Side-chain replacements in a minibinder against an XRE family antidote protein

The binder covers a nonpolar patch on a bacterial plasmid maintenance system antidote protein of the XRE family. Phenylalanine, isoleucine and leucine side chains form the patch, bordered by glutamates, arginines and threonines. Helices 1 and 4 of the 93-residue binder lie against it.

Target sequence: MTRITTHPGEILKEEFMVPYELSASKLSGYLGVPLSRITEIVREKRGVSADTAIRLAKFFGTTPEFWTNLQARHDFSKIQAEKKTELQRIPTCQEVGACMVS

Starting binder: SDAVDEIFDDFADFLELAILGRVEEDVVAYYRRQQPELRERLRGLSPEERIRVINGSLDRLERLIEREHPGEARHYRPLLEIVKRYAARIIRR

Folding the sequences together gives this model.
């Protein structure tokens, strides 16, 4: 069974904001972004964009890739869980002979 | 049955995201080599025992970083604490 990985908003809230006692209001102020961006990310209604990832990385001392990779893994896991059979039907280039270079 | 495998895969993926591009590849490779044994060790343990074992493995990783790169482990310690919190949360789920 393919598992849907944790949304970066849960990581932001539970592993950073809660332990450091940062409200969405304070964090958005420090990052220079609208409050709604942070609340929507925490509520998992918005993904972490590259712009947000860079700001979070600077503020928390992660890499930007920490955030963008969390987002990408979540997105991939969701699609792979929801469309497993459909995706398994896609042939490889080799299987259909399309990747022959002469 | 496969709950330990799902927990461990989640933990290991999260740890690698936290340390990739920040810790030297030979330290990462060493830790990866220990993961199969660590995974199997969790299978017979309670949630609290699993948390203690994982925390111990992360403490060993911190010590390895310090041994190979004196003075640098303190820069990763906050990230390793985040990994410990995350691991505890997914184990207790």
């Amino acid at each position: 069974m393919t598992r849907i990985t944790t949304h970066p908003g849960e990581i932001l809230k539970e592993e950073f904001m809660v332990p450091y006692e940062l409200s969405a209001s304070k964090l958005s102020g420090y990052l220079g972004v609208p409050l709604s961006r942070i609340t929507e990310i925490v509520r998992e209604k918005r993904g972490v964009s590259a712009d947000t990832a860079i700001r979070l990385a600077k503020f928390f001392g992660t890499t930007p890739e920490f955030w963008t990779n969390l987002q990408a893994r979540h997105d991939f896991s969701k699609i792979q869980a929801e469309k497993k059979t459909e995706l398994q039907r896609i042939p490889t280039c080799q299987e259909v002979g399309a990747c022959m270079v002469s | 049955s496969d709950a330990v495998d799902e927990i461990f895969d989640d933990f290991a993926d999260f740890l690698e995201l936290a340390i990739l591009g920040r810790v030297e590849e030979d330290v990462v490779a060493y830790y990866r080599r220990q993961q199969p044994e660590l995974r199997e060790r969790l299978r017979g343990l309670s949630p609290e025992e699993r948390i203690r074992v994982i925390n111990g493995s992360l403490d060993r990783l911190e010590r390895l970083i310090e041994r190979e790169h004196p003075g640098e482990a303190r820069h990763y310690r906050p990230l390793l604490e985040i990994v410990k919190r995350y691991a505890a949360r997914i184990i207790r789920r």

All structures and outcomes here are computed, with no assay behind them. Each mutant is compared with the parent, the best design so far, and its replacements carry forward only where stated.

Mutant 1. Binder Asp13 to Ser and Ile82 to Lys. Asp13 forms a salt bridge with target Arg73, and Ile82 rests on target Phe16. With these in place, predicted binding is weaker than the parent's. No reliable pose emerges; lysine's charge may suit the aromatic patch poorly.

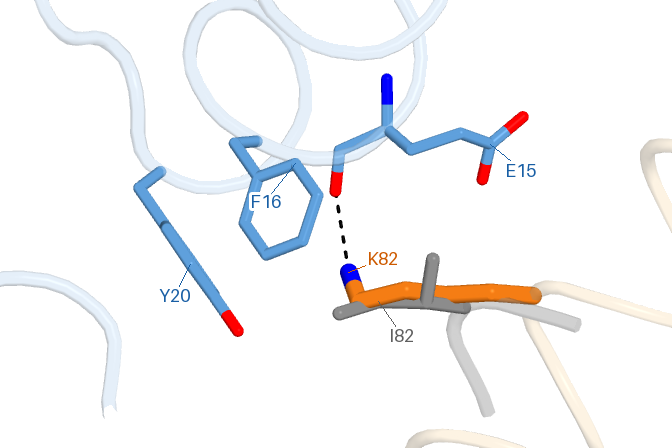
Ile82 to Lys, with the old side chain gray, the new one orange, and target Glu15, Phe16 and Tyr20 blue. Here and below, any dashes link polar atoms that lie close in one sampled model; some don't hold up in repeat predictions, and the text doesn't count them.

Mutant 2. Binder Glu6 to Thr and Arg89 to Tyr. Glu6 grazes target Met1 and Arg3, while Arg89 pairs with target Glu10 and Glu15. Assuming the binder acquires both, the complex is expected to be less stable. Its geometry is uncertain, but tyrosine cannot supply those salt bridges.

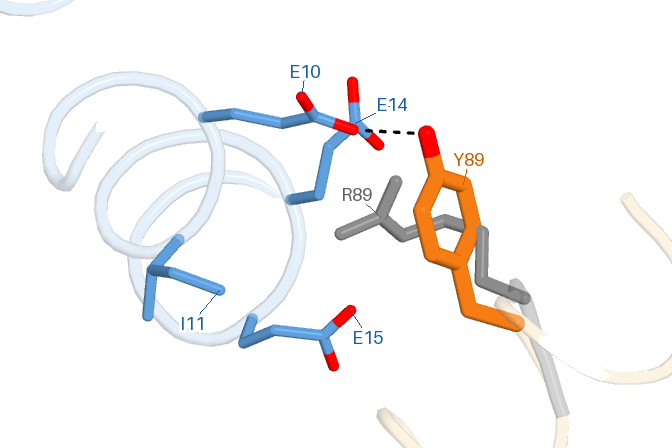
Arg89 to Tyr, with target Glu10, Glu14 and Glu15.

Mutant 3. Binder Ala18 to Gln and Tyr86 to Asn. Ala18 touches target Phe66; Tyr86 lies against target Ile11 and Glu15 and hydrogen-bonds to target Thr6. The takeaway: predicted binding deteriorates sharply. The new contacts are unresolved, though both replacements put polar amides where nonpolar packing probably matters.

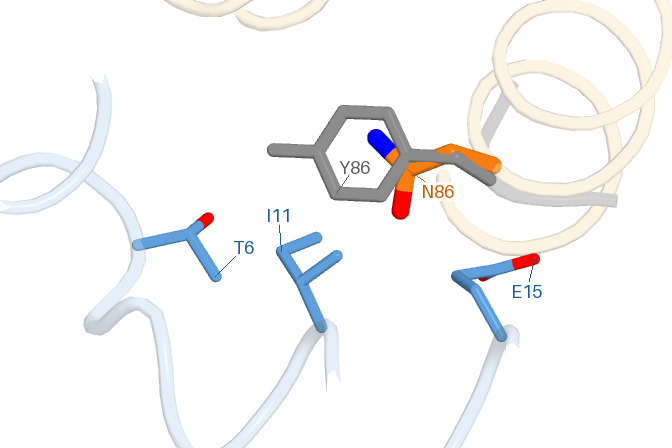
Tyr86 to Asn, with target Thr6, Ile11 and Glu15.

Mutant 4. Binder Asp10 to Met and Leu17 to Gly. Asp10 pairs with target Arg3, and Leu17 nestles among target Phe66, Asn69, Leu70 and Arg73. The prediction: likely a poorer binder than the parent. It cannot be placed reliably. Glycine removes a well-packed side chain and may loosen helix 1.

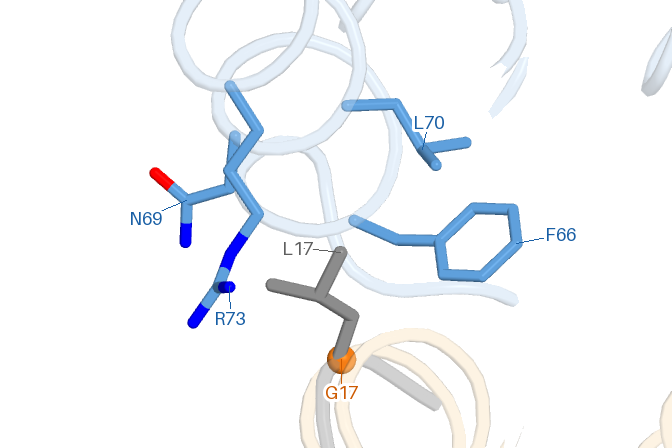
Leu17 to Gly, overlaid on the parent's pose, with target Phe66, Asn69, Leu70 and Arg73.

Mutant 5. Binder Asp10 to Phe and Arg22 to Gln. The old residues meet target Arg3 and Thr63, respectively. With these in place, computed binding is far weaker than the parent's. No dependable structure results, but losing the salt bridge at position 10 plausibly contributes.

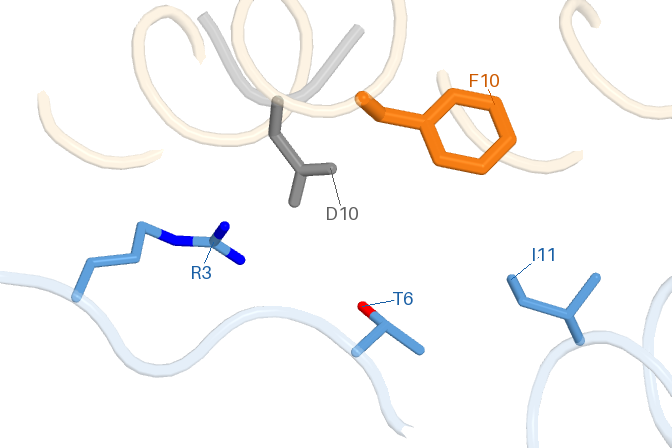
Asp10 to Phe, overlaid on the parent's pose, with target Arg3, Thr6 and Ile11.

Mutant 6. Binder Arg89 to Pro and Arg93 to Pro. Both arginines form salt bridges with target Glu10. Assuming the binder acquires these prolines, the modelled complex is much less stable. The pose is uncertain. Two positive charges disappear, and Pro89 probably distorts helix 4.

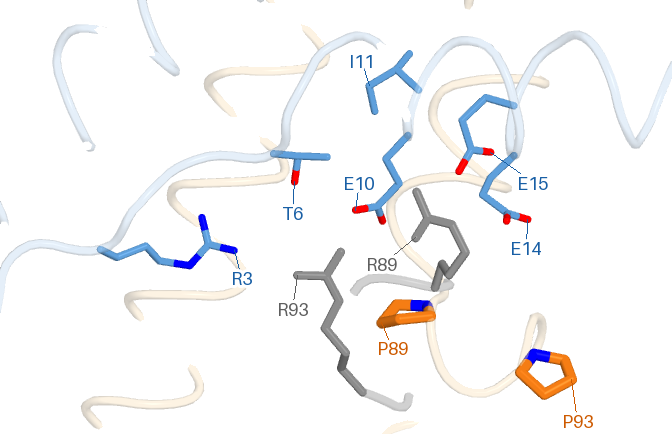
Arg89 to Pro and Arg93 to Pro, overlaid on the parent's pose, with target Arg3, Glu10 and Glu15.

Mutant 7. Binder Asp13 to Val and Ala18 to Leu. Asp13 pairs with target Arg73, and Ala18 touches target Phe66. The takeaway: predicted binding improves. Val13 now leans on target Arg73, and Leu18 reaches target Thr62 as well as Phe66. Added packing seems to outweigh losing both the salt bridge and binder Tyr86's hydrogen bond to target Thr6. This mutant becomes the parent.

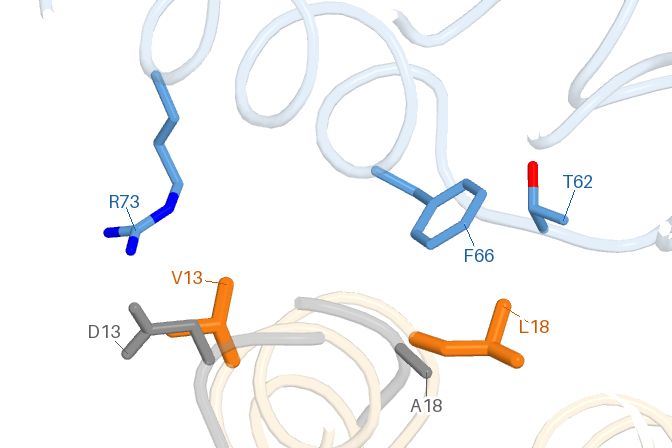
Ala18 to Leu and Asp13 to Val, with target Thr62, Phe66 and Arg73.

Mutant 8. Binder Leu18 to Phe and Arg93 to Lys. Leu18 sits against target Thr62 and Phe66, while the terminal Arg93 pairs with target Glu10. The prediction: likely a much poorer binder than the parent. Its contacts are unresolved. Lysine keeps the charge, so a poorly fitting ring is the likelier cause.

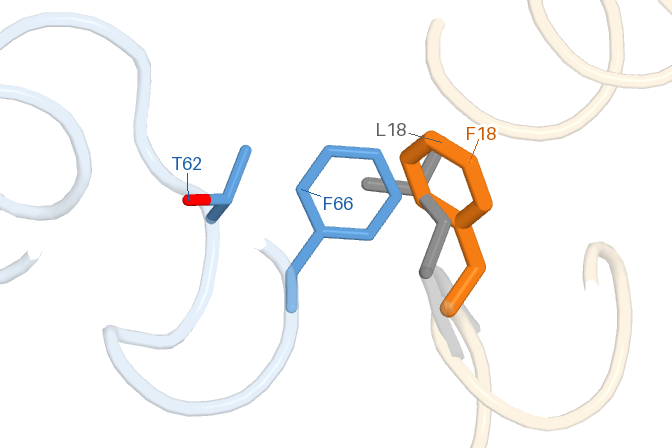
Leu18 to Phe, with target Thr62 and Phe66.

Mutant 9. Binder Val13 to Ala and Leu79 to Phe. Val13 contacts target Arg73, and Leu79 brushes target Gly61. With these in place, predicted binding is far weaker than the parent's. No trustworthy pose explains this, though alanine offers less surface for packing.

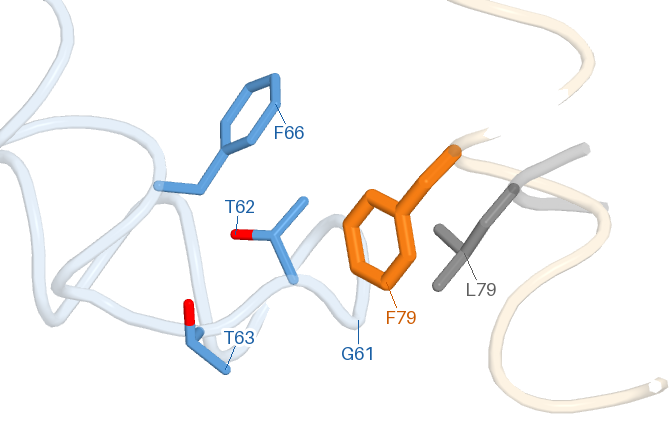
Leu79 to Phe, with target Gly61, Thr62, Thr63 and Phe66.

Mutant 10. Binder Phe14 to Trp and Ile82 to Arg. Phe14 fits against target Ile11 and Phe66, and Ile82 against target Phe16. Assuming the binder acquires both, the complex is expected to be far less stable. The arrangement is unclear, but extra bulk and charge may disrupt the nonpolar centre.

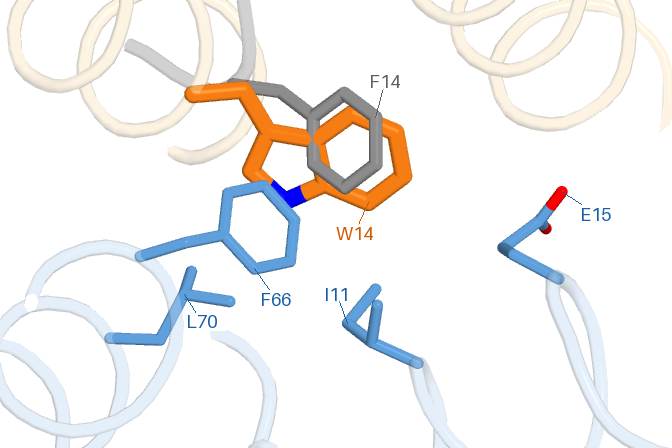
Phe14 to Trp, with target Ile11, Phe66 and Leu70.

Mutant 11. Binder Ile82 to Ser and Arg89 to Met. Ile82 covers target Phe16, and Arg89 lies among target Glu10, Glu14 and Glu15. The takeaway: computed binding deteriorates greatly. Although no firm pose is available, helix 4 presumably suffers from losing both nonpolar surface and charge pairing.

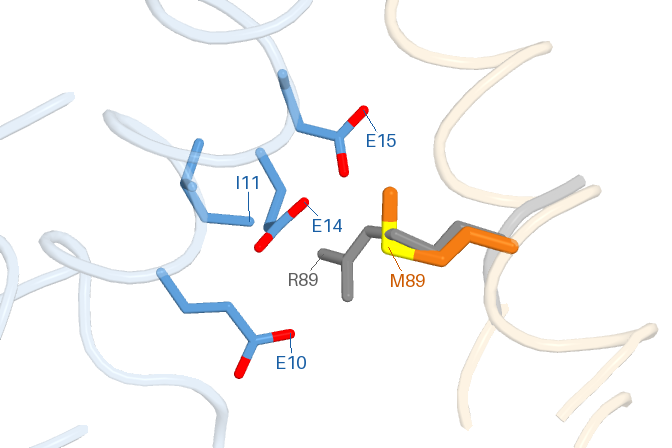
Arg89 to Met, overlaid on the parent's pose, with target Glu10, Glu14 and Glu15.

Mutant 12. Binder Tyr86 to His and Arg89 to Asn. Tyr86 rests on target Ile11 and Glu15, next to Arg89's salt bridges. The prediction: likely a far poorer binder than the parent. Placement is unreliable; histidine may be too polar here, and asparagine too short and uncharged.

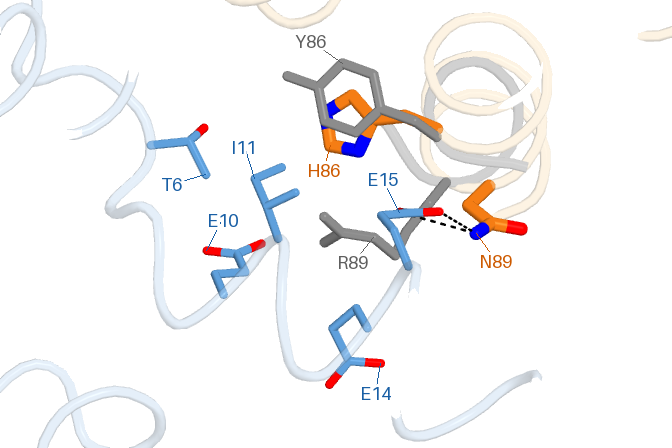
Arg89 to Asn and Tyr86 to His, with target Glu10, Ile11 and Glu15.

Mutant 13. Binder Asp9 to Glu and Ile82 to Ala. Asp9 scarcely reaches target Arg3, and Ile82 contacts target Phe16. With these in place, predicted binding is stronger than the parent's. Glu9 forms salt bridges with target Arg3 and Arg73, and binder Asp10 gains one with the latter. Ala82 still touches target Phe16. The longer acid probably helps, though its effect is not isolated. Both replacements carry forward.

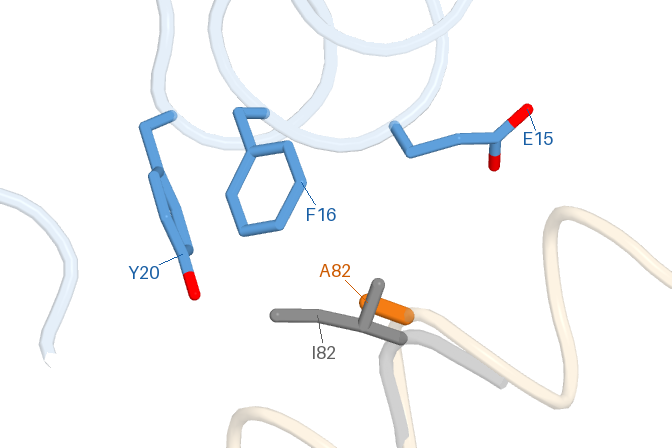
Ile82 to Ala, with target Glu15, Phe16 and Tyr20.

Mutant 14. Binder Asp10 to Glu and Tyr86 to Phe. Asp10 pairs with target Arg3 and Arg73, while Tyr86 lies on target Ile11 and Glu15. Assuming the binder acquires both, the modelled complex is far more stable. The new glutamate leaves target Arg73 but keeps Arg3, contacts target Thr5, and hydrogen-bonds to the backbone and side chain of target Thr6. Phe86 adds packing against that same threonine, and binder Arg89 shifts a salt bridge from target Glu10 to Glu14. Longer reach, together with shedding a hydroxyl that had lost its target partner, may let the binder fit this loop more closely. This is the new parent.

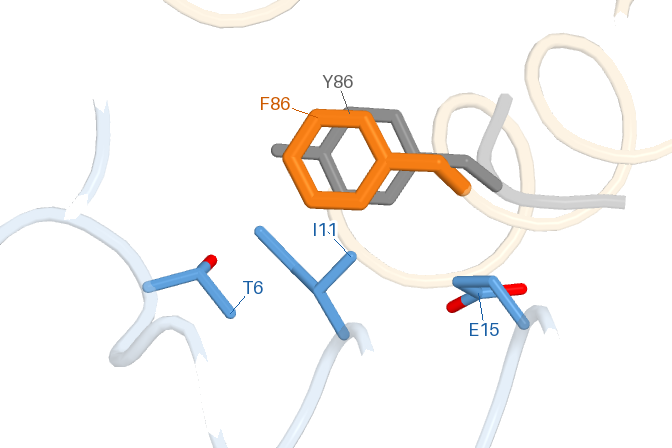
Tyr86 to Phe, with target Thr6, Ile11 and Glu15.

Mutant 15. Binder Glu10 to Asp and Arg22 to Pro. Glu10 holds target Arg3, Thr5 and Thr6; Arg22 hydrogen-bonds to the target's Gly61 backbone and lies along its Thr62 and Thr63. The takeaway: predicted binding deteriorates sharply. Asp10 retains only target Arg3, Pro22 retains only target Thr63, and binder Phe86 loses target Thr6. The shorter side chains apparently cannot reach either loop's backbone.

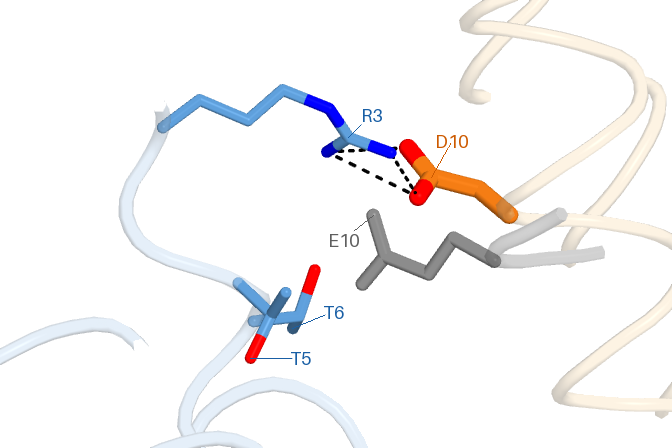
Glu10 to Asp, with target Arg3, Thr5 and Thr6.

Mutant 16. Binder Leu79 to Val and Phe86 to Leu. Leu79 skims target Phe16 and Phe60 through Thr62, while Phe86 covers target Thr6, Ile11 and Glu15. The prediction: likely a much poorer binder than the parent. The pose is unsettled, but these smaller side chains may leave gaps.

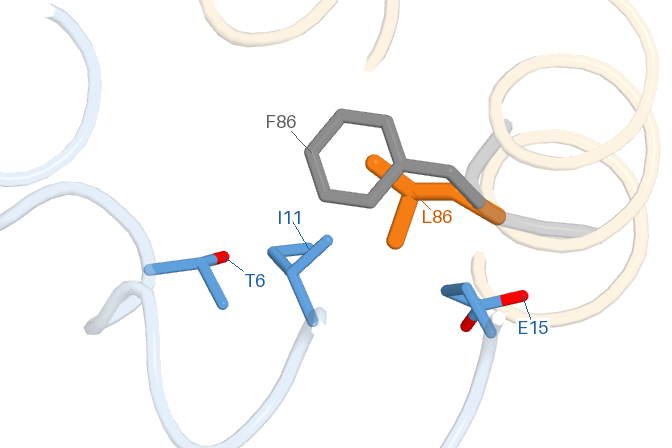
Phe86 to Leu, with target Thr6, Ile11 and Glu15.

Mutant 17. Binder Leu17 to Ser and Leu79 to Tyr. Leu17 contacts target Phe66, Asn69 and Leu70, whereas Leu79 makes only glancing contacts around target Gly61. With these in place, computed binding is weaker than the parent's. Tyr79 hydrogen-bonds to the backbone of target Phe60 and Gly61, and two salt bridges appear elsewhere. However, Ser17 keeps only target Phe66, binder Ala82 leaves target Phe16, and binder Phe86 loses its backbone hydrogen bond to target Glu15. The polar gains seem unable to repay the lost packing.

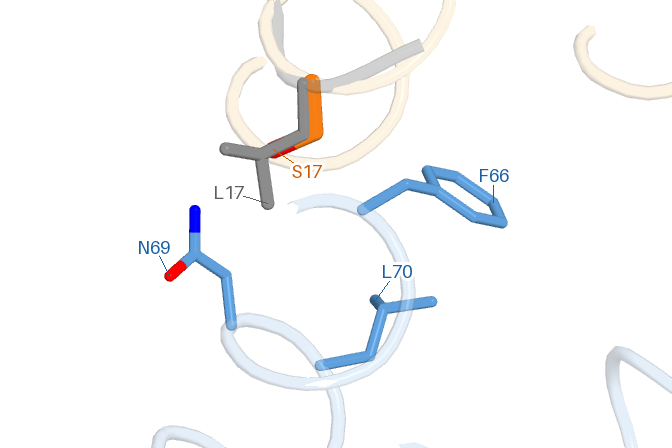
Leu17 to Ser, with target Phe66, Asn69 and Leu70.

Mutant 18. Binder Glu10 to Asn and Arg85 to Tyr. Glu10 engages target Arg3, Thr5 and Thr6; Arg85 touches target Pro19 and hydrogen-bonds to the target's Glu15 backbone. Assuming the binder acquires both, the complex is expected to be much less stable. No credible pose emerges, and probably neither replacement reproduces the old polar contacts.

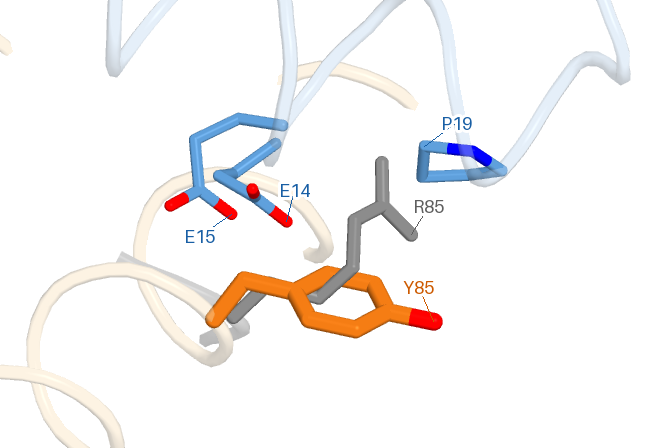
Arg85 to Tyr, overlaid on the parent's pose, with target Glu14, Glu15 and Pro19.

Mutant 19. Binder Glu10 to Pro and Arg89 to Lys. Glu10 holds the target's N-terminal loop, and Arg89 pairs with target Glu14 and Glu15. The takeaway: predicted binding deteriorates greatly. The contacts cannot be assigned. Lysine preserves the charge, so suspicion falls mainly on proline, which removes the acid and may kink helix 1.

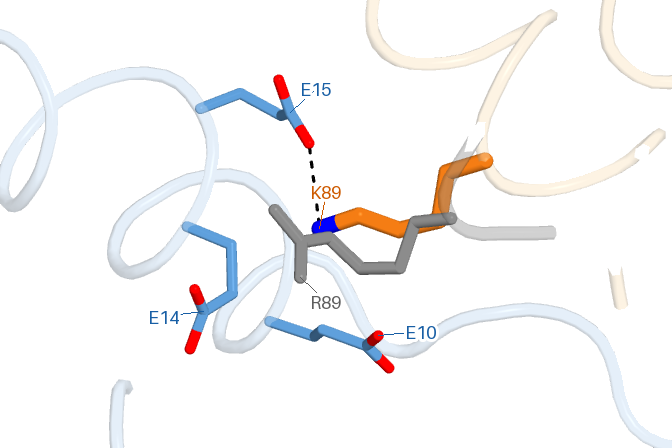
Arg89 to Lys, with target Glu10, Glu14 and Glu15.

The best design is mutant 14, predicted to bind far better than the start and modelled with a confident interface. It carries Asp9 to Glu, Asp10 to Glu, Asp13 to Val, Ala18 to Leu, Ile82 to Ala and Tyr86 to Phe.

Final binder: SDAVDEIFEEFAVFLELLILGRVEEDVVAYYRRQQPELRERLRGLSPEERIRVINGSLDRLERLIEREHPGEARHYRPLLEAVKRFAARIIRR

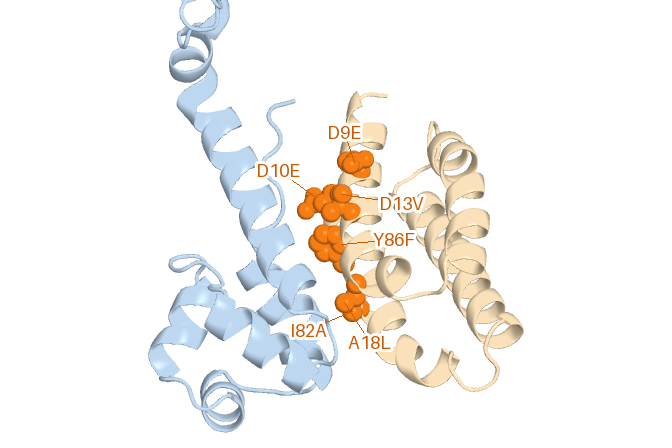
The final complex, with the target pale blue, the binder pale orange, and side chains that differ from the start as orange spheres.

Because every mutant carries two replacements, preferences at single positions remain inferences. The predictions favor a nonpolar centre, with binder Phe14, Leu17, Leu18 and Phe86 covering target Ile11, Phe66 and Leu70. Beside it, they favor valine at binder position 13 against target Arg73, and a nonpolar residue at 82, where alanine suffices, against target Phe16.

At the rim they favor long, charged side chains. Glutamates at binder positions 9 and 10 suit the region around target Arg3, with position 10 also reaching target Thr6. Arginines at binder 22 and 85 hydrogen-bond to the target's backbone, and those at 89 and 93 pair with its glutamates. The predictions argue against polar residues in the centre, larger rings at binder 14 or 18, smaller side chains at 17 or 86, loss of charge at 10 or 89, and proline in either contacting helix.